Reading a nanobody interface on Staphostatin B

The surface this nanobody covers on Staphostatin B is built mostly from beta strands, with aromatic and aliphatic side chains bordered by acidic residues and a glycine-rich loop. Both the structures and the binding effects described here come from computation, with no experimental measurement.

Target sequence: MDKININVKYLESLSKAEEELLNHFKGEWISQDDSLSVNIRILFAEPSDLEDIYDIKTISTTDNELTLSQTSTQDFVVCLKKKDLQHISYEVMDIEGIGSSKPYLLEKG

Starting nanobody: QVQLQESGGGLVQPGGSLRLSCIASGRGVNKMNKGWFRQVPGKERTFVSGILVKLGVPYYVNSVKGRFTISRDRAKNTVYLQMNSLKPEDTAVYYCAAGPKILKYEYWGQGTQVTVSS

In silico complex, binder last:
Amino acid sequence: MDKININVKYLESLSKAEEELLNHFKGEWISQDDSLSVNIRILFAEPSDLEDIYDIKTISTTDNELTLSQTSTQDFVVCLKKKDLQHISYEVMDIEGIGSSKPYLLEKG
Amino acid sequence: QVQLQESGGGLVQPGGSLRLSCIASGRGVNKMNKGWFRQVPGKERTFVSGILVKLGVPYYVNSVKGRFTISRDRAKNTVYLQMNSLKPEDTAVYYCAAGPKILKYEYWGQGTQVTVSS
């Protein structure tokens, strides 16, 4: 099982609806075949010793979608979409949009 | 020192399939991003597909997505590229590459020729 940590910087300018959507993505999400675990955390202060810190690039309550870019590099965009209370999709795209991973369906762990 | 050895290239008709292999050896190579590039004579190498270690996913350029599948055998330090529905524009030398950063590859194999023609 690959275990991935995604640390999202809190953004004070989010609306209440946007915060609710962001909070839906928090926690551990596991692929159906147990090959991938993605743990999503929200950081309220910028810790100097964490790796893989992400900024919110876009958030859409209409599309139930959150896109993230790495703070230290901006090679890839992580796209998260709420499917239901127990499922999200997880997809990785490059910043130029010339390629992507496949979407992964993840279940709340 | 990191070494990469490709195999599996050849001549195939349009619509056919090939499976490329890349055996990786050396210190730290199992923690590196690994991927496939291809090069047509007179042009720069272009990215095809990779395994993004820190994001836990295979990644594809749009022109091969749905036709090519990248996979790995961690026990053998081997990366595979299954190439289906091959087209003449897939004709190129295919290189295996590895590096610690996404899309910045420091180590390269010798290349294996893939030719798709009638």

Numbering runs sequentially along each chain rather than following an antibody scheme. Every mutation is in the binder, and each mutant is built on, and compared with, the best design so far.

1. Does V57F increase, decrease or preserve predicted binding? Result: a large decrease. In CDR2, the binder's Val57 nestles against the target's Tyr90, Val92, Ser101 and Tyr104. With phenylalanine the complex cannot be placed reliably, perhaps because the ring is too bulky.

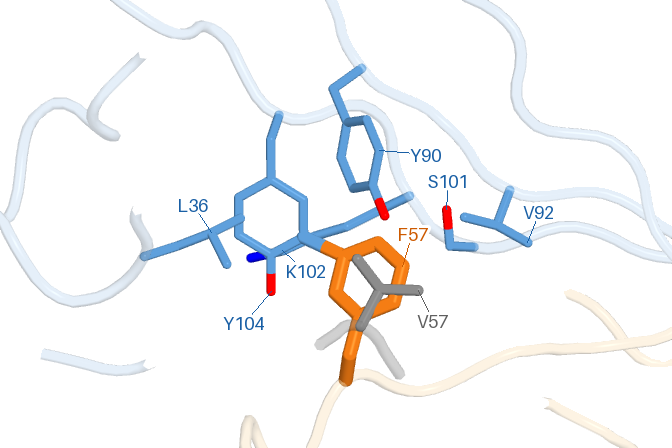
V57F near target Tyr90, Val92 and Tyr104, with the old side chain gray, the new one orange and target residues blue. Dashes in these pictures mark polar contacts in a single prediction; the text counts only contacts that most of the models share.

2. True or false: V53A, K54M and L55W together cost predicted binding. Result: true. In the parent's CDR2, Val53 grazes target Ile4, Lys54 pairs with target Glu51, and Leu55 meets target Phe76 and Val92. The mutant has no dependable pose, and the blame cannot be divided.

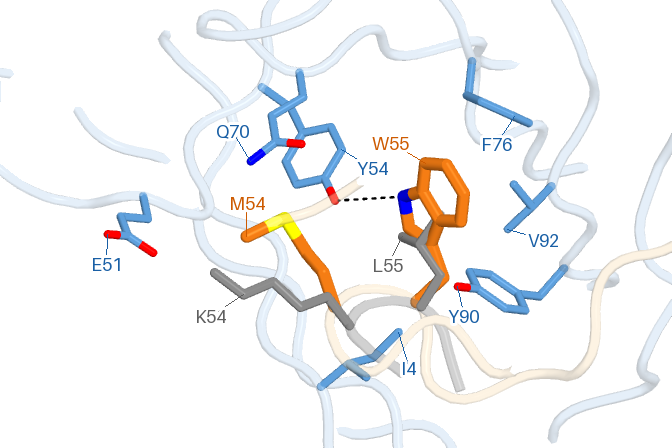
L55W and K54M near target Glu51, Phe76 and Val92.

3. Does V57P give better predicted affinity? Result: no, poorer. Valine's contacts around target Tyr90 give way to an uncertain pose. Proline restricts the backbone and lacks an amide hydrogen, which may not suit this position.

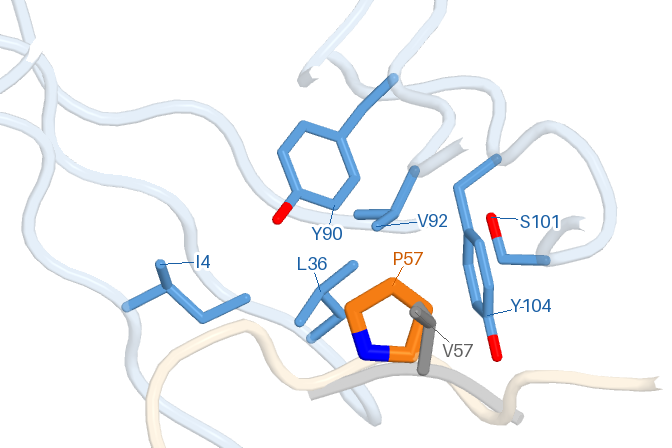
V57P near target Tyr90, Val92 and Tyr104.

4. Does L103V loosen the modelled hold? Result: no, it is about the same. Leu103 in CDR3 leans on target Phe76, while the shorter valine only brushes target Asp75. The binder's Leu52 and Tyr59 also leave Phe76, and the contacts do not explain why this costs so little.

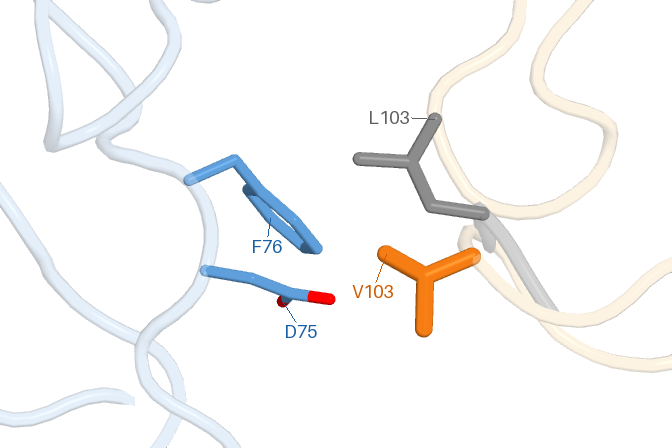
L103V near target Asp75 and Phe76.

5. How does K54E affect predicted binding? Result: essentially unchanged. Reversing the charge removes the salt bridge to target Glu51, leaving a faint contact with target Ile4. That bridge appears dispensable.

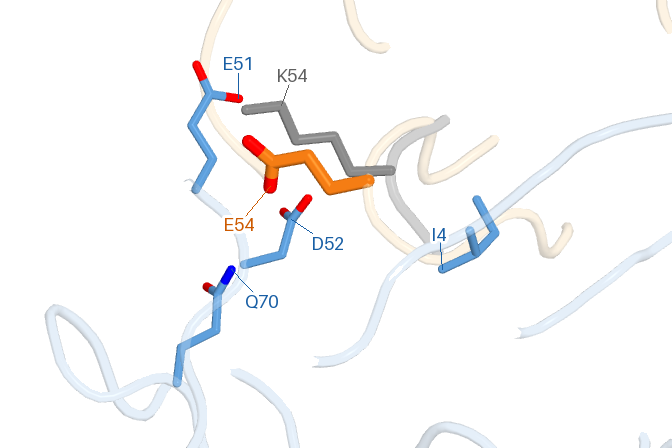
K54E near target Ile4, Glu51 and Asp52.

6. True or false: Y59R is predicted to weaken binding. Result: true, by a wide margin. Tyr59 in CDR2 lies against target Phe76, Asp94, Gly99 and Ser100 and hydrogen-bonds to the Gly99 backbone. Arginine yields no reliable pose, suggesting that a flexible, charged chain replaces the ring poorly.

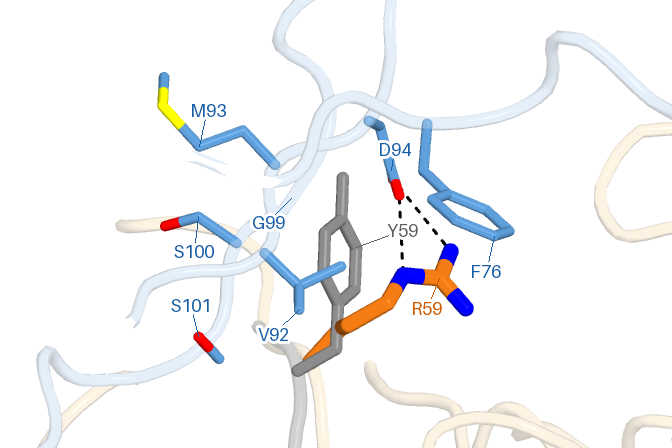
Y59R near target Phe76, Asp94 and Gly99.

7. Does Y59F improve predicted affinity? Result: no, it is about equal. Phenylalanine loses the hydrogen bond and the contact with target Phe76, but stays against Asp94, Gly99 and Ser100 and adds Met93. The ring seems to matter more than its hydroxyl.

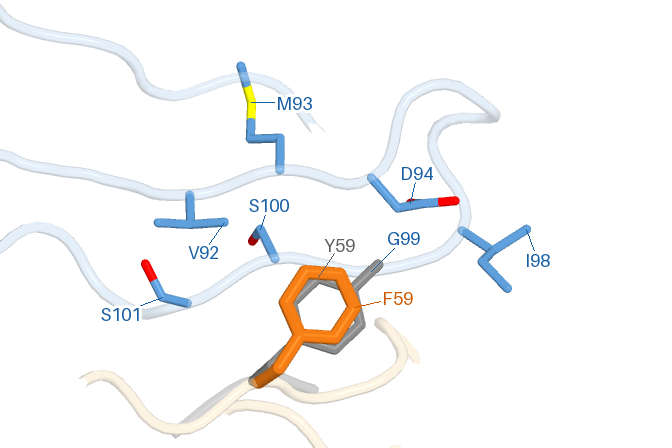
Y59F near target Met93, Asp94, Gly99 and Ser100.

8. Does V57I reduce the modelled grip? Result: yes. One extra carbon leaves the pose uncertain, which suggests that valine's niche among target Tyr90, Val92 and Tyr104 is sensitive to even small changes in shape.

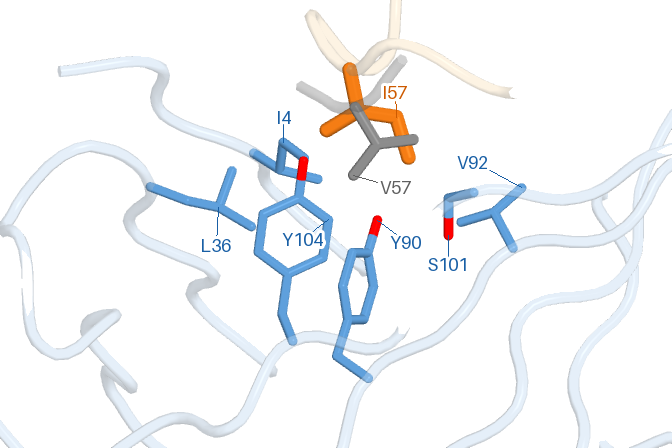
V57I near target Tyr90, Val92 and Tyr104.

9. What do L52S, L55G and I102F together do to predicted binding? Result: it falls sharply. All three original side chains, from CDR2 and CDR3, touch target Phe76, and the mutant has no trustworthy pose. Lost hydrophobic cover is a plausible cause, but no single mutation is isolated.

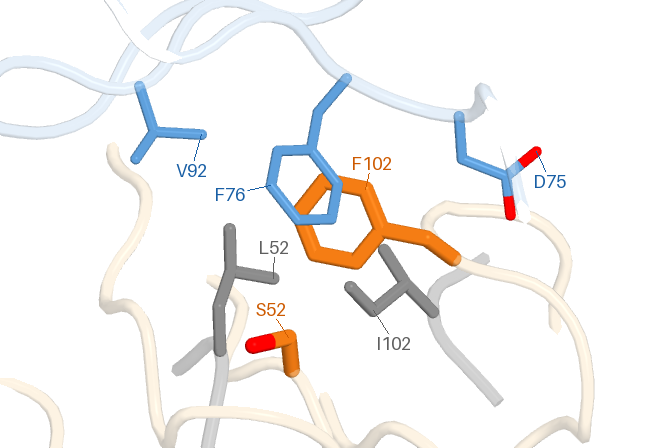
I102F and L52S near target Asp75, Phe76 and Val92.

10. True or false: P58D costs predicted binding. Result: false, it gains. Pro58 in CDR2 rests against target Tyr104, whereas Asp58 makes a backbone hydrogen bond to it. Replacing proline frees an amide hydrogen, which probably allows the bond. P58D is carried forward.

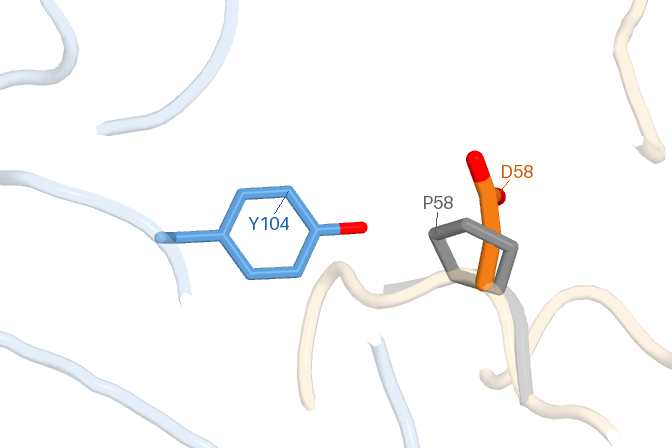
P58D beside target Tyr104.

11. Does L55F give better predicted affinity? Result: yes. In the current design, Leu55 touches target Val92. Phenylalanine also reaches target Tyr54, Phe76 and Val78 while keeping the backbone hydrogen bond to Tyr90, apparently filling this hydrophobic patch more fully. Meanwhile, the binder's Lys54 trades target Glu51 for a hydrogen bond to Gln70. L55F is kept.

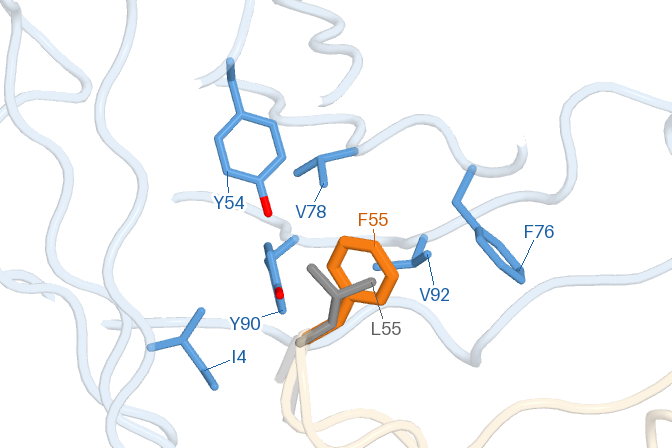
L55F near target Tyr54, Phe76, Val78 and Val92.

12. Does D58N weaken the modelled hold? Result: no, it barely moves. Asparagine makes the same backbone hydrogen bond to target Tyr104, so the negative charge looks unnecessary. Asp58 stays.

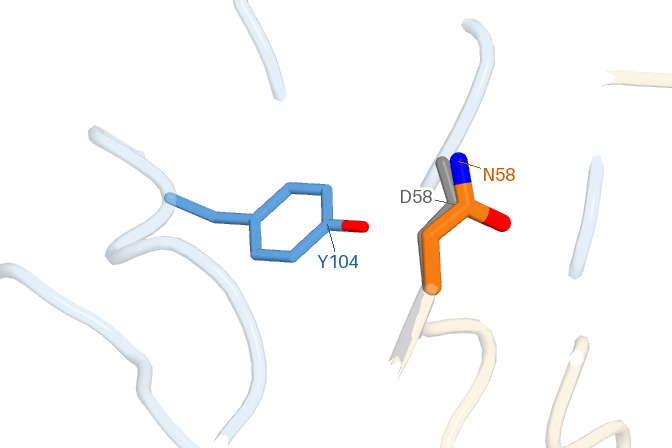
D58N beside target Tyr104.

13. With Asp58 and Phe55 in place, how does Y59R affect predicted binding? Result: a large decrease. Arginine forms a salt bridge with target Asp94 but loses tyrosine's hydrogen bonds to the Asp94 and Gly99 backbone. The binder's framework residues Asn62 and Lys65 also lose bonds to target Gly97, Ile98 and Ser101. The charge pair apparently cannot make up for this.

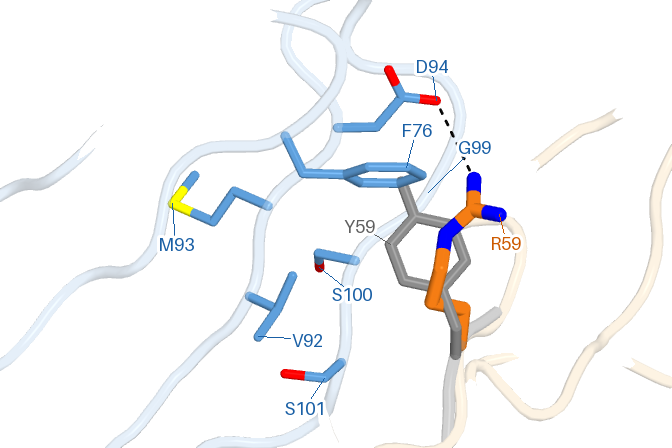
Y59R near target Phe76, Asp94 and Ser100.

14. True or false: G28S, L103F and Y105P together cost predicted binding. Result: false, binding improves. Phe103 keeps leucine's contact with target Phe76 and extends to Asp94 and Ile98. The binder's Tyr59 gains target Val92 and Ser101, though its Asn62 and Ile102 lose contacts. Positions 28 (CDR1) and 105 (CDR3) make no lasting target contact before or after. The larger ring may help, but it is not tested alone. All three mutations carry forward.

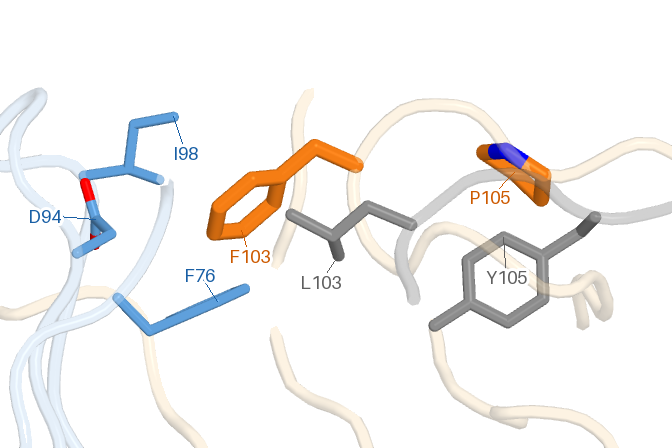
L103F and Y105P, with target Phe76, Asp94 and Ile98.

15. Do K54G, G56P and F103Y together give better predicted affinity? Result: no, far poorer. Gly54 abandons lysine's current partners, target Asp52 and Gln70. Pro56 presses on target Asp2 and Ile4, which glycine only skims. Tyr103 hydrogen-bonds to target Asp94 but leaves Phe76 and Ile98, and the binder's Phe55 loses its backbone bond to target Tyr90. Any of these could contribute.

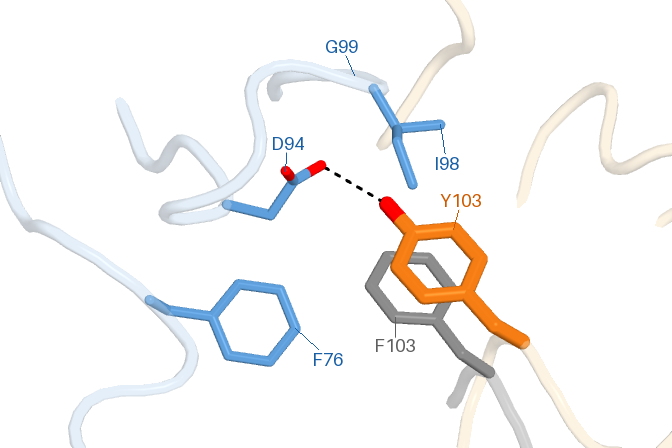
F103Y near target Phe76, Asp94 and Ile98.

16. Does V57W loosen the modelled hold? Result: yes, greatly. Tryptophan keeps valine's partners, adds target Leu36 and hydrogen-bonds to target Tyr90, while the binder's Lys54 slips off target Gln70. These contacts do not explain the drop, though a poor fit would agree with the other substitutions here.

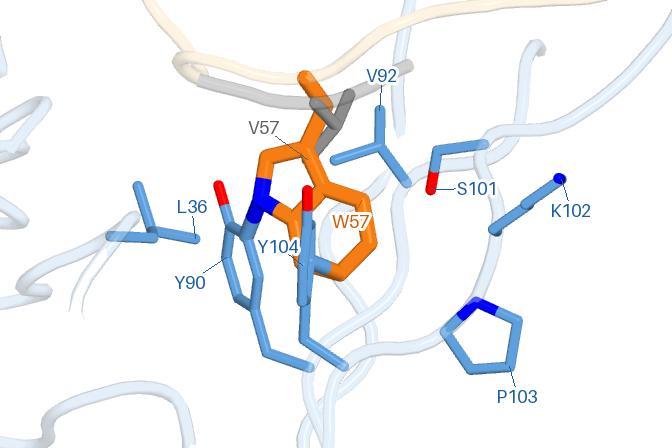
V57W near target Leu36, Tyr90 and Tyr104.

17. What does V53L do to predicted binding? Result: little or nothing. Valine and leucine both just graze target Ile4, so the longer side chain seems to find nothing new.

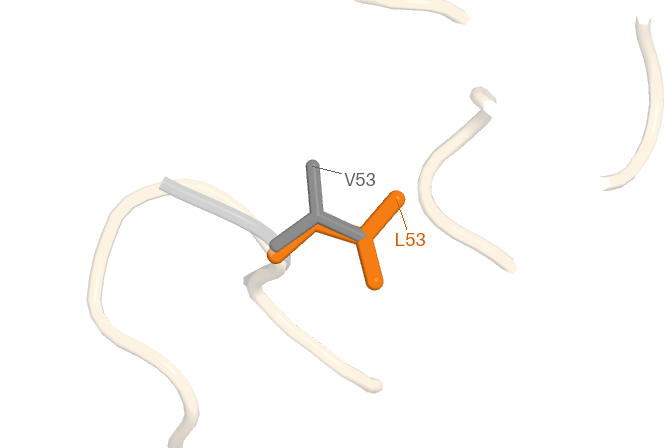
V53L, with no target residue close enough to draw.

18. True or false: L52Y, K54N and Y59L together cost predicted binding. Result: true, a great deal. Tyr52 keeps leucine's contact with target Phe76, and Asn54 gives up target Asp52 and Gln70. Leu59 retains target Phe76, Ser100 and Ser101 but loses Val92, Met93, Asp94, Gly99 and tyrosine's hydrogen bonds. The missing ring is a reasonable suspect, though it is not isolated.

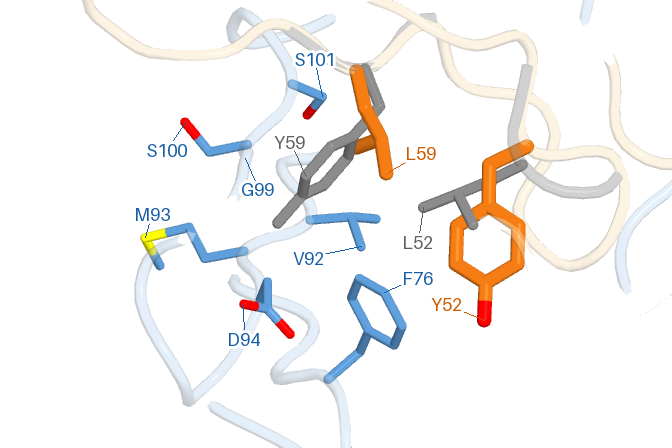
Y59L and L52Y near target Phe76, Asp94 and Ser100.

19. On the design carrying Phe103, does D58N give better predicted affinity? Result: no, about equal. The backbone hydrogen bond to target Tyr104 persists, again suggesting that the main chain does the work. Asp58 stays.

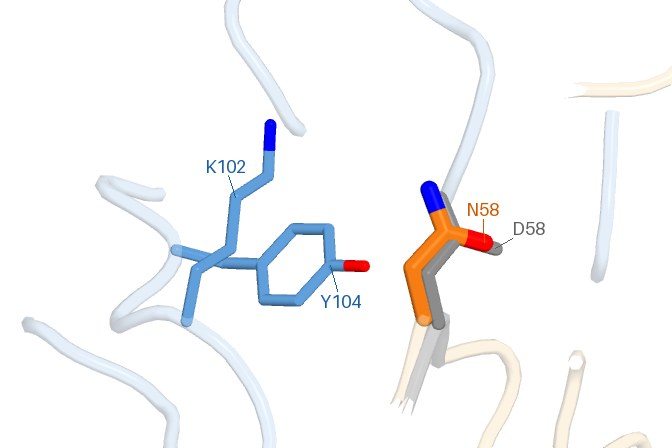
D58N near target Lys102 and Tyr104.

The best design overall comes from mutant 14 and carries G28S, L55F, P58D, L103F and Y105P. It is predicted to bind far better than the starting nanobody, with a confidently modelled interface.

Final sequence: QVQLQESGGGLVQPGGSLRLSCIASGRSVNKMNKGWFRQVPGKERTFVSGILVKFGVDYYVNSVKGRFTISRDRAKNTVYLQMNSLKPEDTAVYYCAAGPKIFKPEYWGQGTQVTVSS

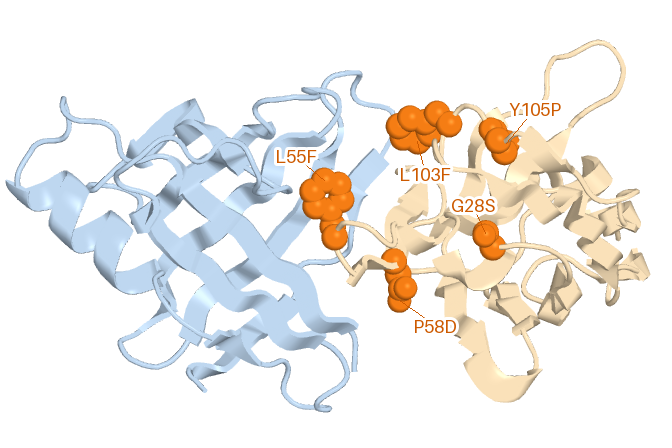
The final complex, with the target pale blue, the binder pale orange and side chains that differ from the start as orange spheres.

What does this target want? The predictions favor hydrophobic cover around its Phe76 and Val92, supplied by the binder's Leu52, Phe55, Tyr59 and Phe103. Phenylalanine beats leucine at binder position 55, while its benefit at 103 is seen only in combination. Position 59 does best with an aromatic ring, tyrosine or phenylalanine. Position 57 favors valine, and 58 a residue whose backbone can bond to target Tyr104, such as aspartate or asparagine.

The framework also takes part in the final model, though it is never mutated: Tyr60 and Lys65 hydrogen-bond to target Ser100, and Arg72 and Arg74 pair with target Asp2. Binder positions 53 and 54 tolerate the single mutations tried.

The predictions argue against larger side chains or proline at binder position 57, a return to proline at 58, and arginine at 59, even when it pairs with target Asp94.